The antibody Fv studied here covers a patch of the bacterial acyl-CoA thioester hydrolase YbgC made up of its N-terminal stretch, the neighbouring strands and a lysine-bearing loop. Every structure described, and every gain, loss or tie in binding, is computed rather than measured.

Target sequence: MNKNIIKKKIYYHDTDAGGVVYYANYLKYFEEGRTQYFETKGIFTEELLKEGIAFVVAKAEIEYKKPVRYKESIDIITGIEEIRNSSVVFYQEVFKGKNLCCRARIVVVCVNKNMKPIRIPEQIKKLWRALE

Starting design: VH: EVQLVESGGGVVQPGGSLRLSCAVSGFNVSDYYMHWVRQAPGKGLDWVSLIDPDEGDTYYADSVKGRFTISRDSSKNSLYLQMNSLRTEDTALYYCAKERPSTQNIPINALDIWGQGTMVTVSS VL: DIQMTQSPSSLSASVGDRVTITCRASQSIRYDLNWYQQKPGKAPKLLIYVTSRLQSGVPSRFSGSGSGTDFTLTISSLQPEDFATYYCQQGRLLPFTFGPGTKVDIK

Predicted structure:
């Protein structure tokens, strides 16, 4: 199990004046997808913070393919592309039915309280590799 | 017992029309993604069209857009393919197929149940 | 569109042989690769979905592996009923596309 899906319906607060999802909101949907991905693997942000561990976005590459409009339903898909020593590359997508609307490659870095990169704990890497 | 049975194939001249039917038993046609896939004689598989569950949004291969229409009728538990402006390259065995449902939040675009097909021949 | 290729286009093998079939995608499909078996005069049958997961009722001698652009189907010990044509299919993006097939014949 190397993918995770969140389903979402689009409401007015998601859209811009042109009636389509405001482009920056996709970053919020992707953050929700990554959080759910962690939690399905037993990894909880609030517990990591108590241990002085956080994951922060260092890079996001986003392609906007098709607009998404008010009252449309989307699938937000989250998977890991690559696990590195101190970072992980997520591959995330938004589909409306079978149509790809947005895709992203997001690099997330494991950091300490001083925002310095640290090695991802081996237990976390092991959980992410389980079931793929 | 799950079964898909296609019908409505035949021989037709270029520019003609045919309507294919797929009788569905063992599940409701509206509950799953349903597809049409074709196979020209001695050739491989060629995806044609799909219709989504519930809302009924439709999707087509570029080679058939504007000429073919996928539809379903829940009261008859049937899937249809209306084929207009037929061309010789549309000659194929046409399969009706059901998409395997996603499980455990894993998106799967695989076809787990197939009919035996109905032959469409477009020739002068 | 994502083009799928398969290698070899055909092969001859004996009962009991280990058979490996390769499928390649023109761009990354991550793990969204499905395998089908088709016997003459029959509809395709789903064998493996999402690279490596066996469909219900498929014998364990079938296995799949790969990621990205390169995938394999392996039959660990070929049986008489395994002589067929095998197709890969990408399930990543519309239009869903199939490989040209690999025919497995009796040696």
């Amino acid at each position: 199990m190397n993918k995770n899906i969140i389903k979402k319906k689009i409401y007015y607060h998601d859209t811009d004046a042109g009636g389509v999802v405001y482009y920056a909101n996709y970053l919020k949907y992707f953050e929700e997808g990554r959080t759910q991905y962690f939690e399905t693997k037993g990894i909880f942000t609030e517990e990591l913070l108590k241990e002085g561990i956080a994951f922060v976005v260092a890079k996001a590459e986003i392609e906007y393919k098709k607009p998404v409009r008010y009252k449309e339903s989307i699938d937000i898909i989250t998977g890991i592309e690559e696990i590195r020593n101190s970072s992980v590359v997520f591959y995330q997508e938004v589909f409306k039915g079978k149509n790809l609307c947005c895709r992203a490659r997001i690099v997330v870095v494991c950091v300490n309280k001083n925002m310095k990169p640290i090695r991802i704990p081996e237990q976390i890497k092991k959980l992410w590799r389980a079931l793929e | 017992e799950v079964q898909l049975v296609e019908s409505g194939g035949g021989v037709v001249q270029p520019g003609g029309s045919l309507r294919l039917s797929c009788a569905v038993s063992g599940f409701n046609v509206s509950d799953y993604y349903m597809h049409w896939v074709r196979q020209a004689p001695g050739k491989g598989l060629d995806w044609v069209s799909l219709i989504d569950p519930d809302e009924g949004d439709t999707y087509y291969a570029d080679s058939v857009k504007g000429r073919f229409t996928i539809s379903r009728d829940s009261s008859k538990n049937s899937l249809y393919l209306q084929m207009n402006s037929l061309r010789t390259e549309d000659t194929a065995l046409y399969y009706c197929a059901k998409e395997r449902p996603s499980t455990q939040n894993i998106p799967i675009n695989a076809l787990d149940i197939w009919g035996q097909g109905t032959m469409v021949t477009v020739s002068s | 569109d994502i083009q799928m290729t398969q290698s070899p286009s055909s092969l001859s093998a004996s009962v009991g042989d280990r058979v490996t079939i390769t499928c390649r995608a023109s761009q990354s499909i991550r793990y969204d690769l499905n395998w089908y078996q088709q016997k003459p005069g029959k509809a395709p049958k789903l064998l493996i979905y999402v690279t490596s997961r066996l469909q219900s009722g498929v014998p364990s001698r079938f296995s799949g592996s790969g990621s990205g652009t390169d995938f394999t189907l392996t039959i660990s010990s070929l049986q008489p009923e395994d002589f067929a044509t095998y197709y890969c299919q990408q399930g990543r993006l519309l239009p869903f596309t199939f490989g040209p097939g690999t025919k497995v014949d009796i040696k």

H: and L: mark the binder's heavy and light chains, and residues without a prefix belong to the target. Numbering runs sequentially along each chain. Each round mutates the best design so far and is compared with it.

Problem 1. H:Gln104 has no steady target contact, and its CDR-H3 neighbour H:Asn105 grazes Lys3, Asn4, Ile5 and Gln36. True or false: H:Gln104Arg + H:Asn105Thr changes predicted binding very little.

Solution. False; predicted binding deteriorates sharply, and the pair is dropped. The variant cannot be placed reliably on the target, so contacts offer no explanation.

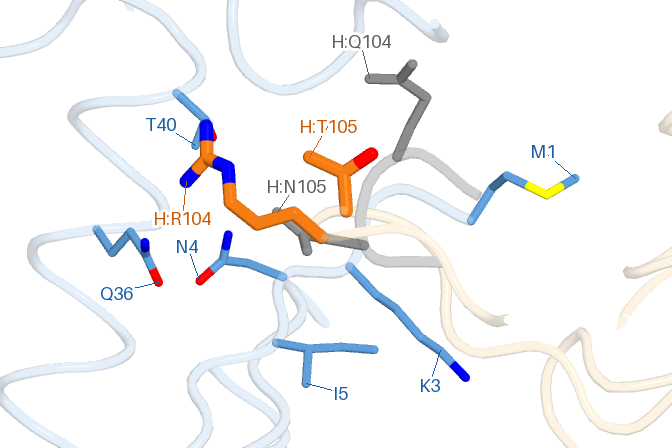
H:Gln104Arg and H:Asn105Thr near Lys3, Asn4, Ile5 and Gln36, with old side chains gray, new ones orange and target residues blue. These views use one predicted model apiece and draw its polar contacts as dashes; the discussion ignores those that don't recur across predictions.

Problem 2. H:Pro107 rests against Lys3 and Ile5, while H:Gln104 holds nothing. Going by the prediction, would I regret ordering H:Gln104Arg + H:Pro107Phe?

Solution. Probably; modelled binding gets worse, and the starting design stays. Again the pose is too uncertain to show why.

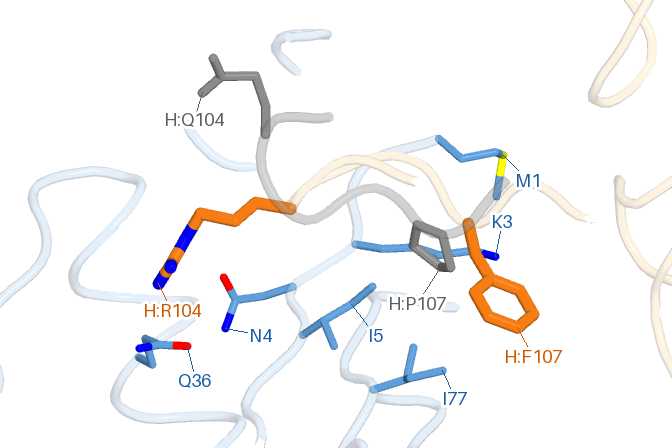
H:Gln104Arg and H:Pro107Phe near Lys3, Ile5, Gln36 and Ile77.

Problem 3. L:Arg92, in CDR-L3, forms a salt bridge with Glu93 and hydrogen-bonds to and leans on Tyr91, but lies near the like-charged Lys3. H:Asn105 makes only glancing contacts. Is H:Asn105Thr + L:Arg92His predicted to make the binder stickier?

Solution. Yes, stickier in the model, and both are kept. H:Thr105 meets Met1, while L:His92 only brushes Lys3, Glu93 and Phe95. Relieving repulsion with Lys3 may outweigh the lost salt bridge, though the threonine could also contribute.

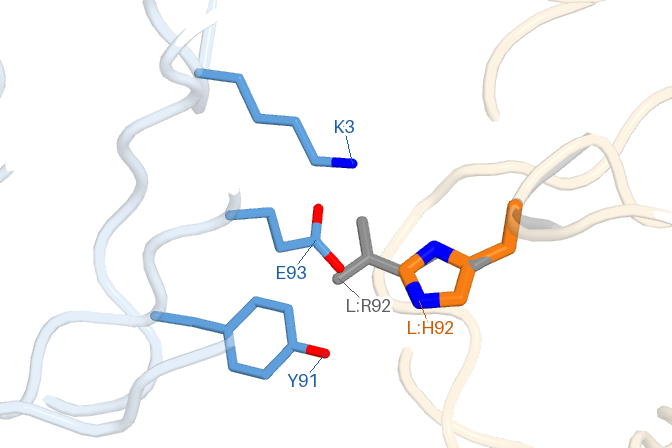
L:Arg92His beside Lys3, Tyr91 and Glu93.

Problem 4. H:Tyr33 lies against Lys98, L:Tyr31 against Asn2, and L:Leu93 against Phe95 and Leu100. True or false: H:Tyr33Phe + L:Tyr31Gly + L:Leu93Met changes predicted binding very little.

Solution. True, and none is adopted. H:Phe33 still meets Lys98, suggesting that the hydroxyl is dispensable. L:Met93 retains only Leu100, and L:Gly31 makes no lasting contact.

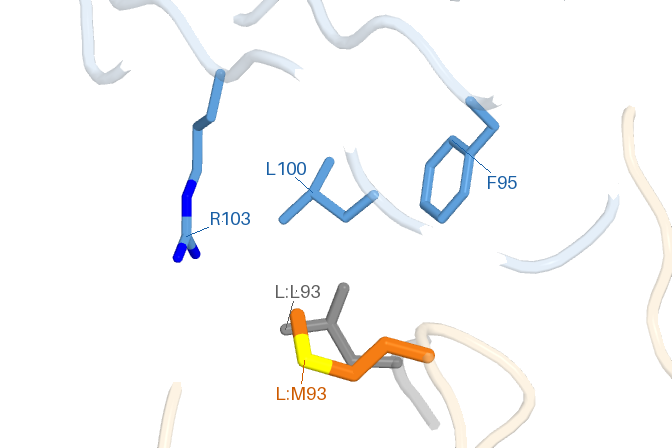
L:Leu93Met beside Phe95, Leu100 and Arg103.

Problem 5. H:Tyr33 flanks Lys98, and H:Ile106 touches Met1. On computed binding, would I regret ordering H:Tyr33Gln + H:Ile106Leu?

Solution. Probably; predicted binding gets much worse, and both are discarded. No dependable pose emerges. Losing the ring that supports the lysine's hydrocarbon stem is a plausible cost, but the leucine may also be responsible.

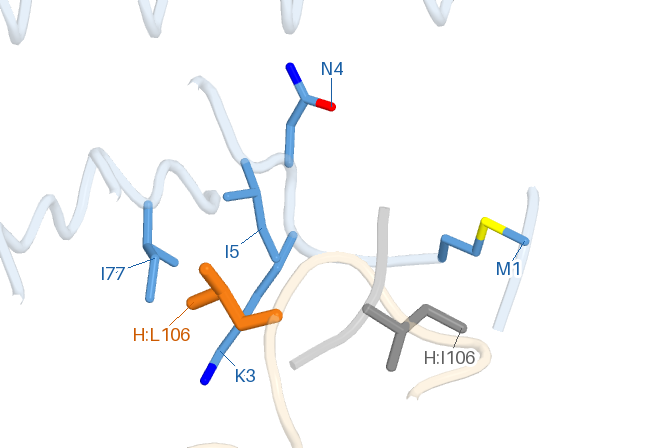
H:Ile106Leu, laid onto the earlier design's pose, near Met1, Lys3 and Ile5.

Problem 6. H:Thr105 and H:Ile106 both contact Met1. Should H:Thr105Asn + H:Ile106Gln make the modelled binder stickier?

Solution. No, it is predicted to be about equally sticky, so nothing changes. Both amides merely skim the N-terminal stretch, which suggests that the Met1 contacts are worth little here.

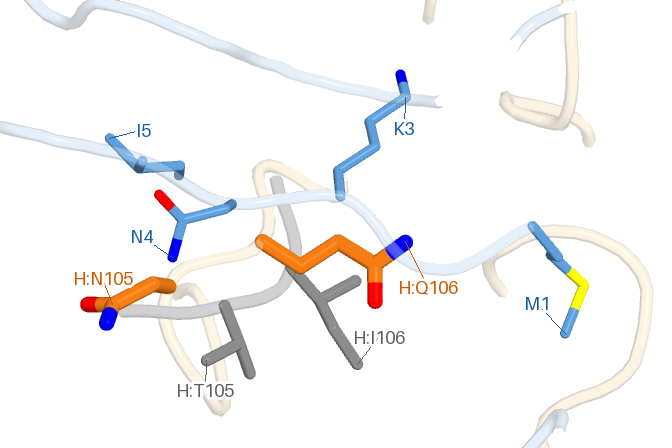
H:Thr105Asn and H:Ile106Gln near Met1, Lys3, Asn4 and Ile5.

Problem 7. H:Gln104 now grazes Ile5, H:Pro107 sits against Lys3, Ile5 and Ile77, and H:Ile108 has no steady contact. True or false: H:Gln104Arg + H:Pro107Phe + H:Ile108Val changes predicted binding very little.

Solution. False; predicted binding improves greatly, and all three are carried forward. H:Arg104 forms a backbone-to-backbone hydrogen bond with Ile5 and reaches Gln36. H:Phe107 keeps the proline's partners and pairs its backbone with that of Lys3. Elsewhere, H:Thr105 gains Asn4 and Thr40, and L:Arg53 hydrogen-bonds to Asn2.

CDR-H3 seems to be lining up along the target like an extra strand, perhaps helped by replacing proline, which has no backbone NH to donate. Yet the same arginine and phenylalanine fared worse in round 2. The difference presumably lies in the round 3 mutations or in H:Val108, although the valine makes no steady contact.

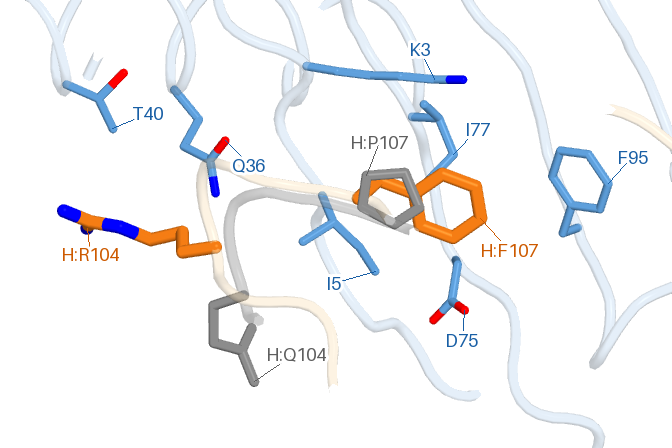
H:Gln104Arg and H:Pro107Phe with Lys3, Ile5, Gln36 and Ile77.

Problem 8. H:Glu55, in CDR-H2, has no steady partner, and H:Asn109 hydrogen-bonds to Lys98. Judging by the model, would I regret ordering H:Glu55Gly + H:Asn109Thr?

Solution. No, it improves predicted binding, and both are kept. H:Thr109 preserves the Lys98 bond, and H:Gly55 stays out of contact. H:Phe107 alters its hydrogen bonding to Lys3 and gains Asp75, L:Tyr31 gains Met1, and H:Thr105 loses Asn4 and Thr40. These shifts do not clearly explain the gain.

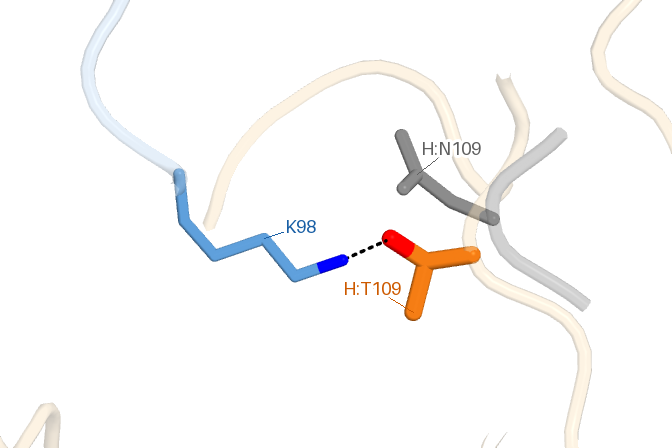
H:Asn109Thr beside Lys98.

Problem 9. H:Ile106 just brushes Ile5, and H:Thr109 hydrogen-bonds to Lys98. Is H:Ile106Leu + H:Thr109Asn expected to make the binder stickier?

Solution. No, it is far less sticky in the model and is rejected. H:Asn109 keeps the Lys98 bond and H:Leu106 makes a backbone bond with Lys3, while H:Phe107 loses Asp75 and Phe95. The contacts give no clear cause, but suspicion falls on the leucine, which also features in the steep drop of round 5.

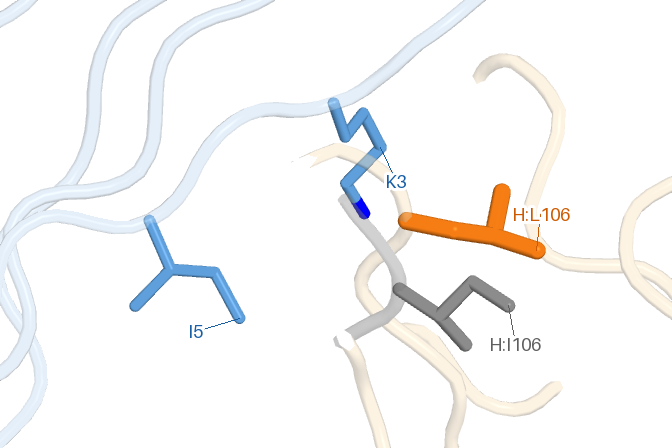
H:Ile106Leu near Lys3 and Ile5.

Problem 10. H:Tyr33 lies against Lys98, while H:Arg104 pairs with the Ile5 backbone and touches Gln36. True or false: H:Tyr33Asn + H:Arg104Ile changes predicted binding very little.

Solution. False; predicted binding deteriorates, and neither is kept. H:Asn33 scarcely reaches Lys98, and H:Ile104 retains the backbone bond but loses Gln36. Either loss could matter, though rounds 4 and 5 also fit a preference for a ring at H:33.

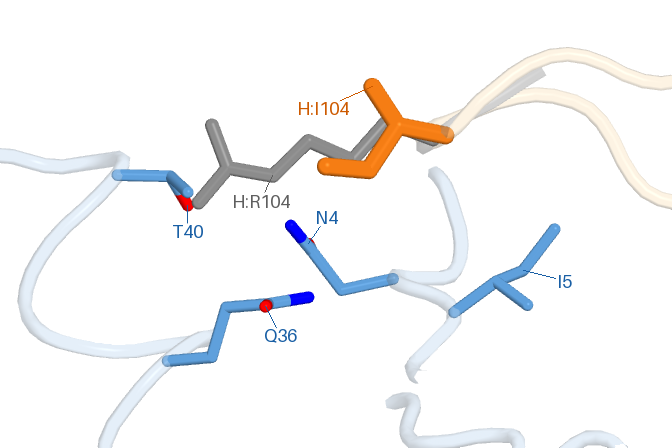
H:Arg104Ile near Asn4, Ile5, Gln36 and Thr40.

Problem 11. H:Thr109 bonds to Lys98, and L:Arg30, in CDR-L1, forms a salt bridge with Glu81 and rests on Tyr91. As far as predicted binding goes, would I regret ordering H:Thr109Asn + L:Arg30Leu?

Solution. No, it improves computed binding, and both are adopted. H:Asn109 holds Lys98, and L:Leu30 nestles against Glu81 and Tyr91. H:Thr105 gains Thr40 and a backbone bond to Asn2, while H:Phe107 regains backbone pairing with Lys3 but loses Asp75 and Phe95. Nonpolar packing may serve L:30 better than a salt bridge, although the leucine is not tested alone. The same H:Phe107 losses occur in round 9, so they alone are unlikely to explain that drop.

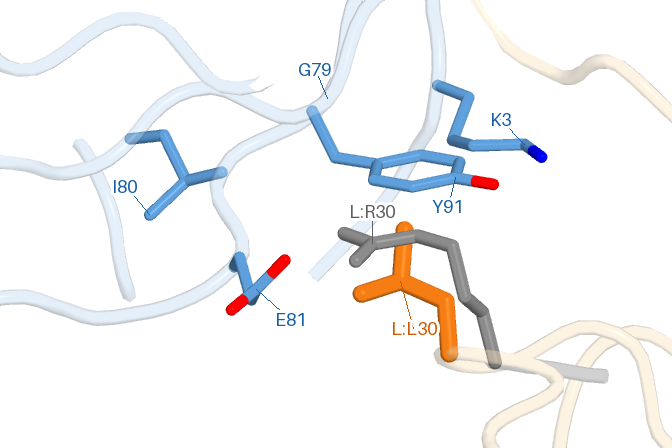
L:Arg30Leu beside Glu81 and Tyr91.

Problem 12. H:Phe107 covers Lys3, Ile5 and Ile77 and pairs with the Lys3 backbone. L:Arg53, in CDR-L2, grazes Met1, Asn2 and Leu131. Does H:Phe107Ile + L:Arg53Trp make the binder stickier in the model?

Solution. No, it is predicted to be much less sticky and is set aside. The placement is uncertain, so one can only guess that isoleucine fills the patch poorly or that tryptophan crowds the interface edge.

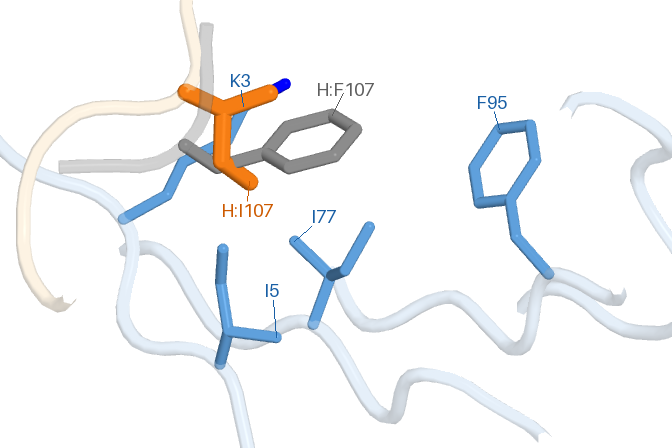
H:Phe107Ile near Lys3, Ile5, Ile77 and Phe95.

Problem 13. H:Thr103 skims Ile5, and L:Leu30 contacts Glu81 and Tyr91. True or false: H:Thr103Asp + L:Leu30His changes predicted binding very little.

Solution. False; predicted binding deteriorates, and both are dropped. L:His30 keeps Tyr91 but loses Glu81, and H:Asp103 still skims Ile5. A poorer fit at L:30 or a charge near the nonpolar Ile5 could be the cost.

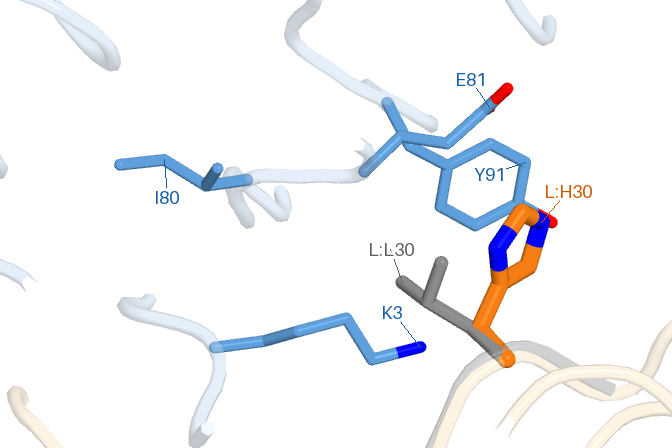
L:Leu30His beside Glu81 and Tyr91.

Problem 14. H:Tyr59 lies along Lys98 and hydrogen-bonds to its backbone, while H:Ser102 grazes Ile5. Do the predictions suggest I would regret ordering H:Tyr59Asp + H:Ser102Val?

Solution. Probably; modelled binding gets far worse, with no trustworthy pose, and the pair is discarded. Aspartate might seem a good partner for lysine, but it likely cannot replace tyrosine's reach and flat face. The valine may also hurt.

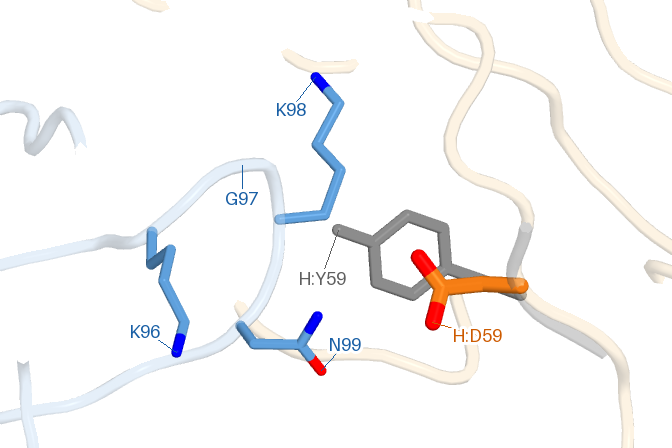
H:Tyr59Asp near Lys96, Gly97, Lys98 and Asn99.

Problem 15. H:Ser102 brushes Ile5, and H:Phe107 combines backbone pairing to Lys3 with packing against Lys3, Ile5 and Ile77. Is H:Ser102Thr + H:Phe107Leu predicted to make the binder stickier?

Solution. No, far less sticky in the model, so neither stays. H:Thr102 still brushes Ile5, and H:Leu107 keeps the packing partners but loses the backbone bond. H:Thr105 lets go of Asn2 and Thr40, and L:Phe96 of Lys98. The ring may help seat the loop, though a branched residue at H:102, as in round 14, could also disturb it.

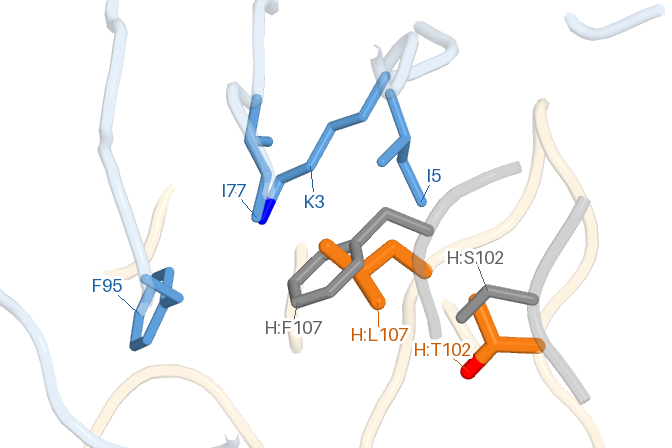
H:Ser102Thr and H:Phe107Leu near Lys3, Ile5 and Ile77.

Problem 16. L:Tyr31 touches Met1, and L:Leu94 touches Lys98. True or false: L:Tyr31Phe + L:Leu94Phe changes predicted binding very little.

Solution. False; predicted binding deteriorates, and both are rejected. L:Phe31 meets Met1 and Asn2, and L:Phe94 still meets Lys98, but L:Leu93 loses Phe95. Since even glycine at L:31 is tolerated in round 4, extra bulk at L:94 is the likelier cause.

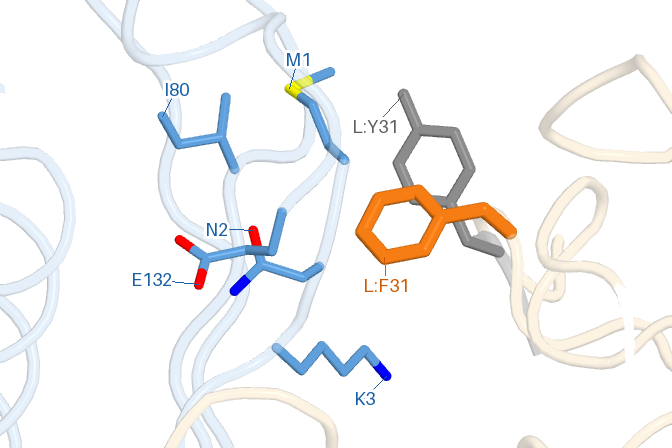
L:Tyr31Phe near Met1, Asn2 and Lys3.

The best design overall comes from round 11 and is predicted to bind far better than the start, with a confidently modelled interface. It carries H:Glu55Gly + H:Gln104Arg + H:Asn105Thr + H:Pro107Phe + H:Ile108Val + L:Arg30Leu + L:Arg92His.

Final design: VH: EVQLVESGGGVVQPGGSLRLSCAVSGFNVSDYYMHWVRQAPGKGLDWVSLIDPDGGDTYYADSVKGRFTISRDSSKNSLYLQMNSLRTEDTALYYCAKERPSTRTIFVNALDIWGQGTMVTVSS VL: DIQMTQSPSSLSASVGDRVTITCRASQSILYDLNWYQQKPGKAPKLLIYVTSRLQSGVPSRFSGSGSGTDFTLTISSLQPEDFATYYCQQGHLLPFTFGPGTKVDIK

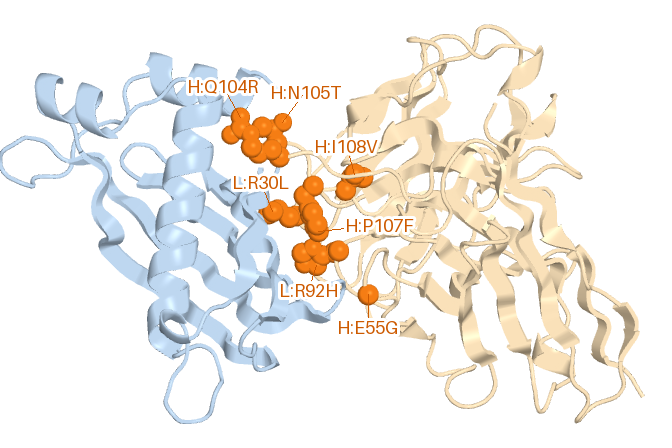
The final complex, with the target pale blue, the binder pale orange and side chains that differ from the start as orange spheres.

Although no mutation is tested alone, the predictions favor a binder that encloses Lys98. That means aromatic rings at H:33 and H:59, nonpolar support from H:Leu50, L:Leu94 and L:Phe96, a salt bridge from H:Glu99, and a hydrogen bond from asparagine or threonine at H:109.

They also favor CDR-H3 running along the target's N-terminal stretch, with H:Arg104, H:Thr105 and H:Phe107 making backbone hydrogen bonds and the phenylalanine covering Lys3, Ile5 and Ile77. On the light chain, they favor L:Asp32 opposite Lys3, leucine at L:30 and histidine at L:92 against Tyr91, and L:Leu93 against Phe95 and Leu100.

The predictions argue against non-aromatic polar residues at H:33 or H:59, aliphatic replacements for H:Phe107, leucine at H:106, branching at H:102, added bulk at L:94 and a positive charge beside Lys3.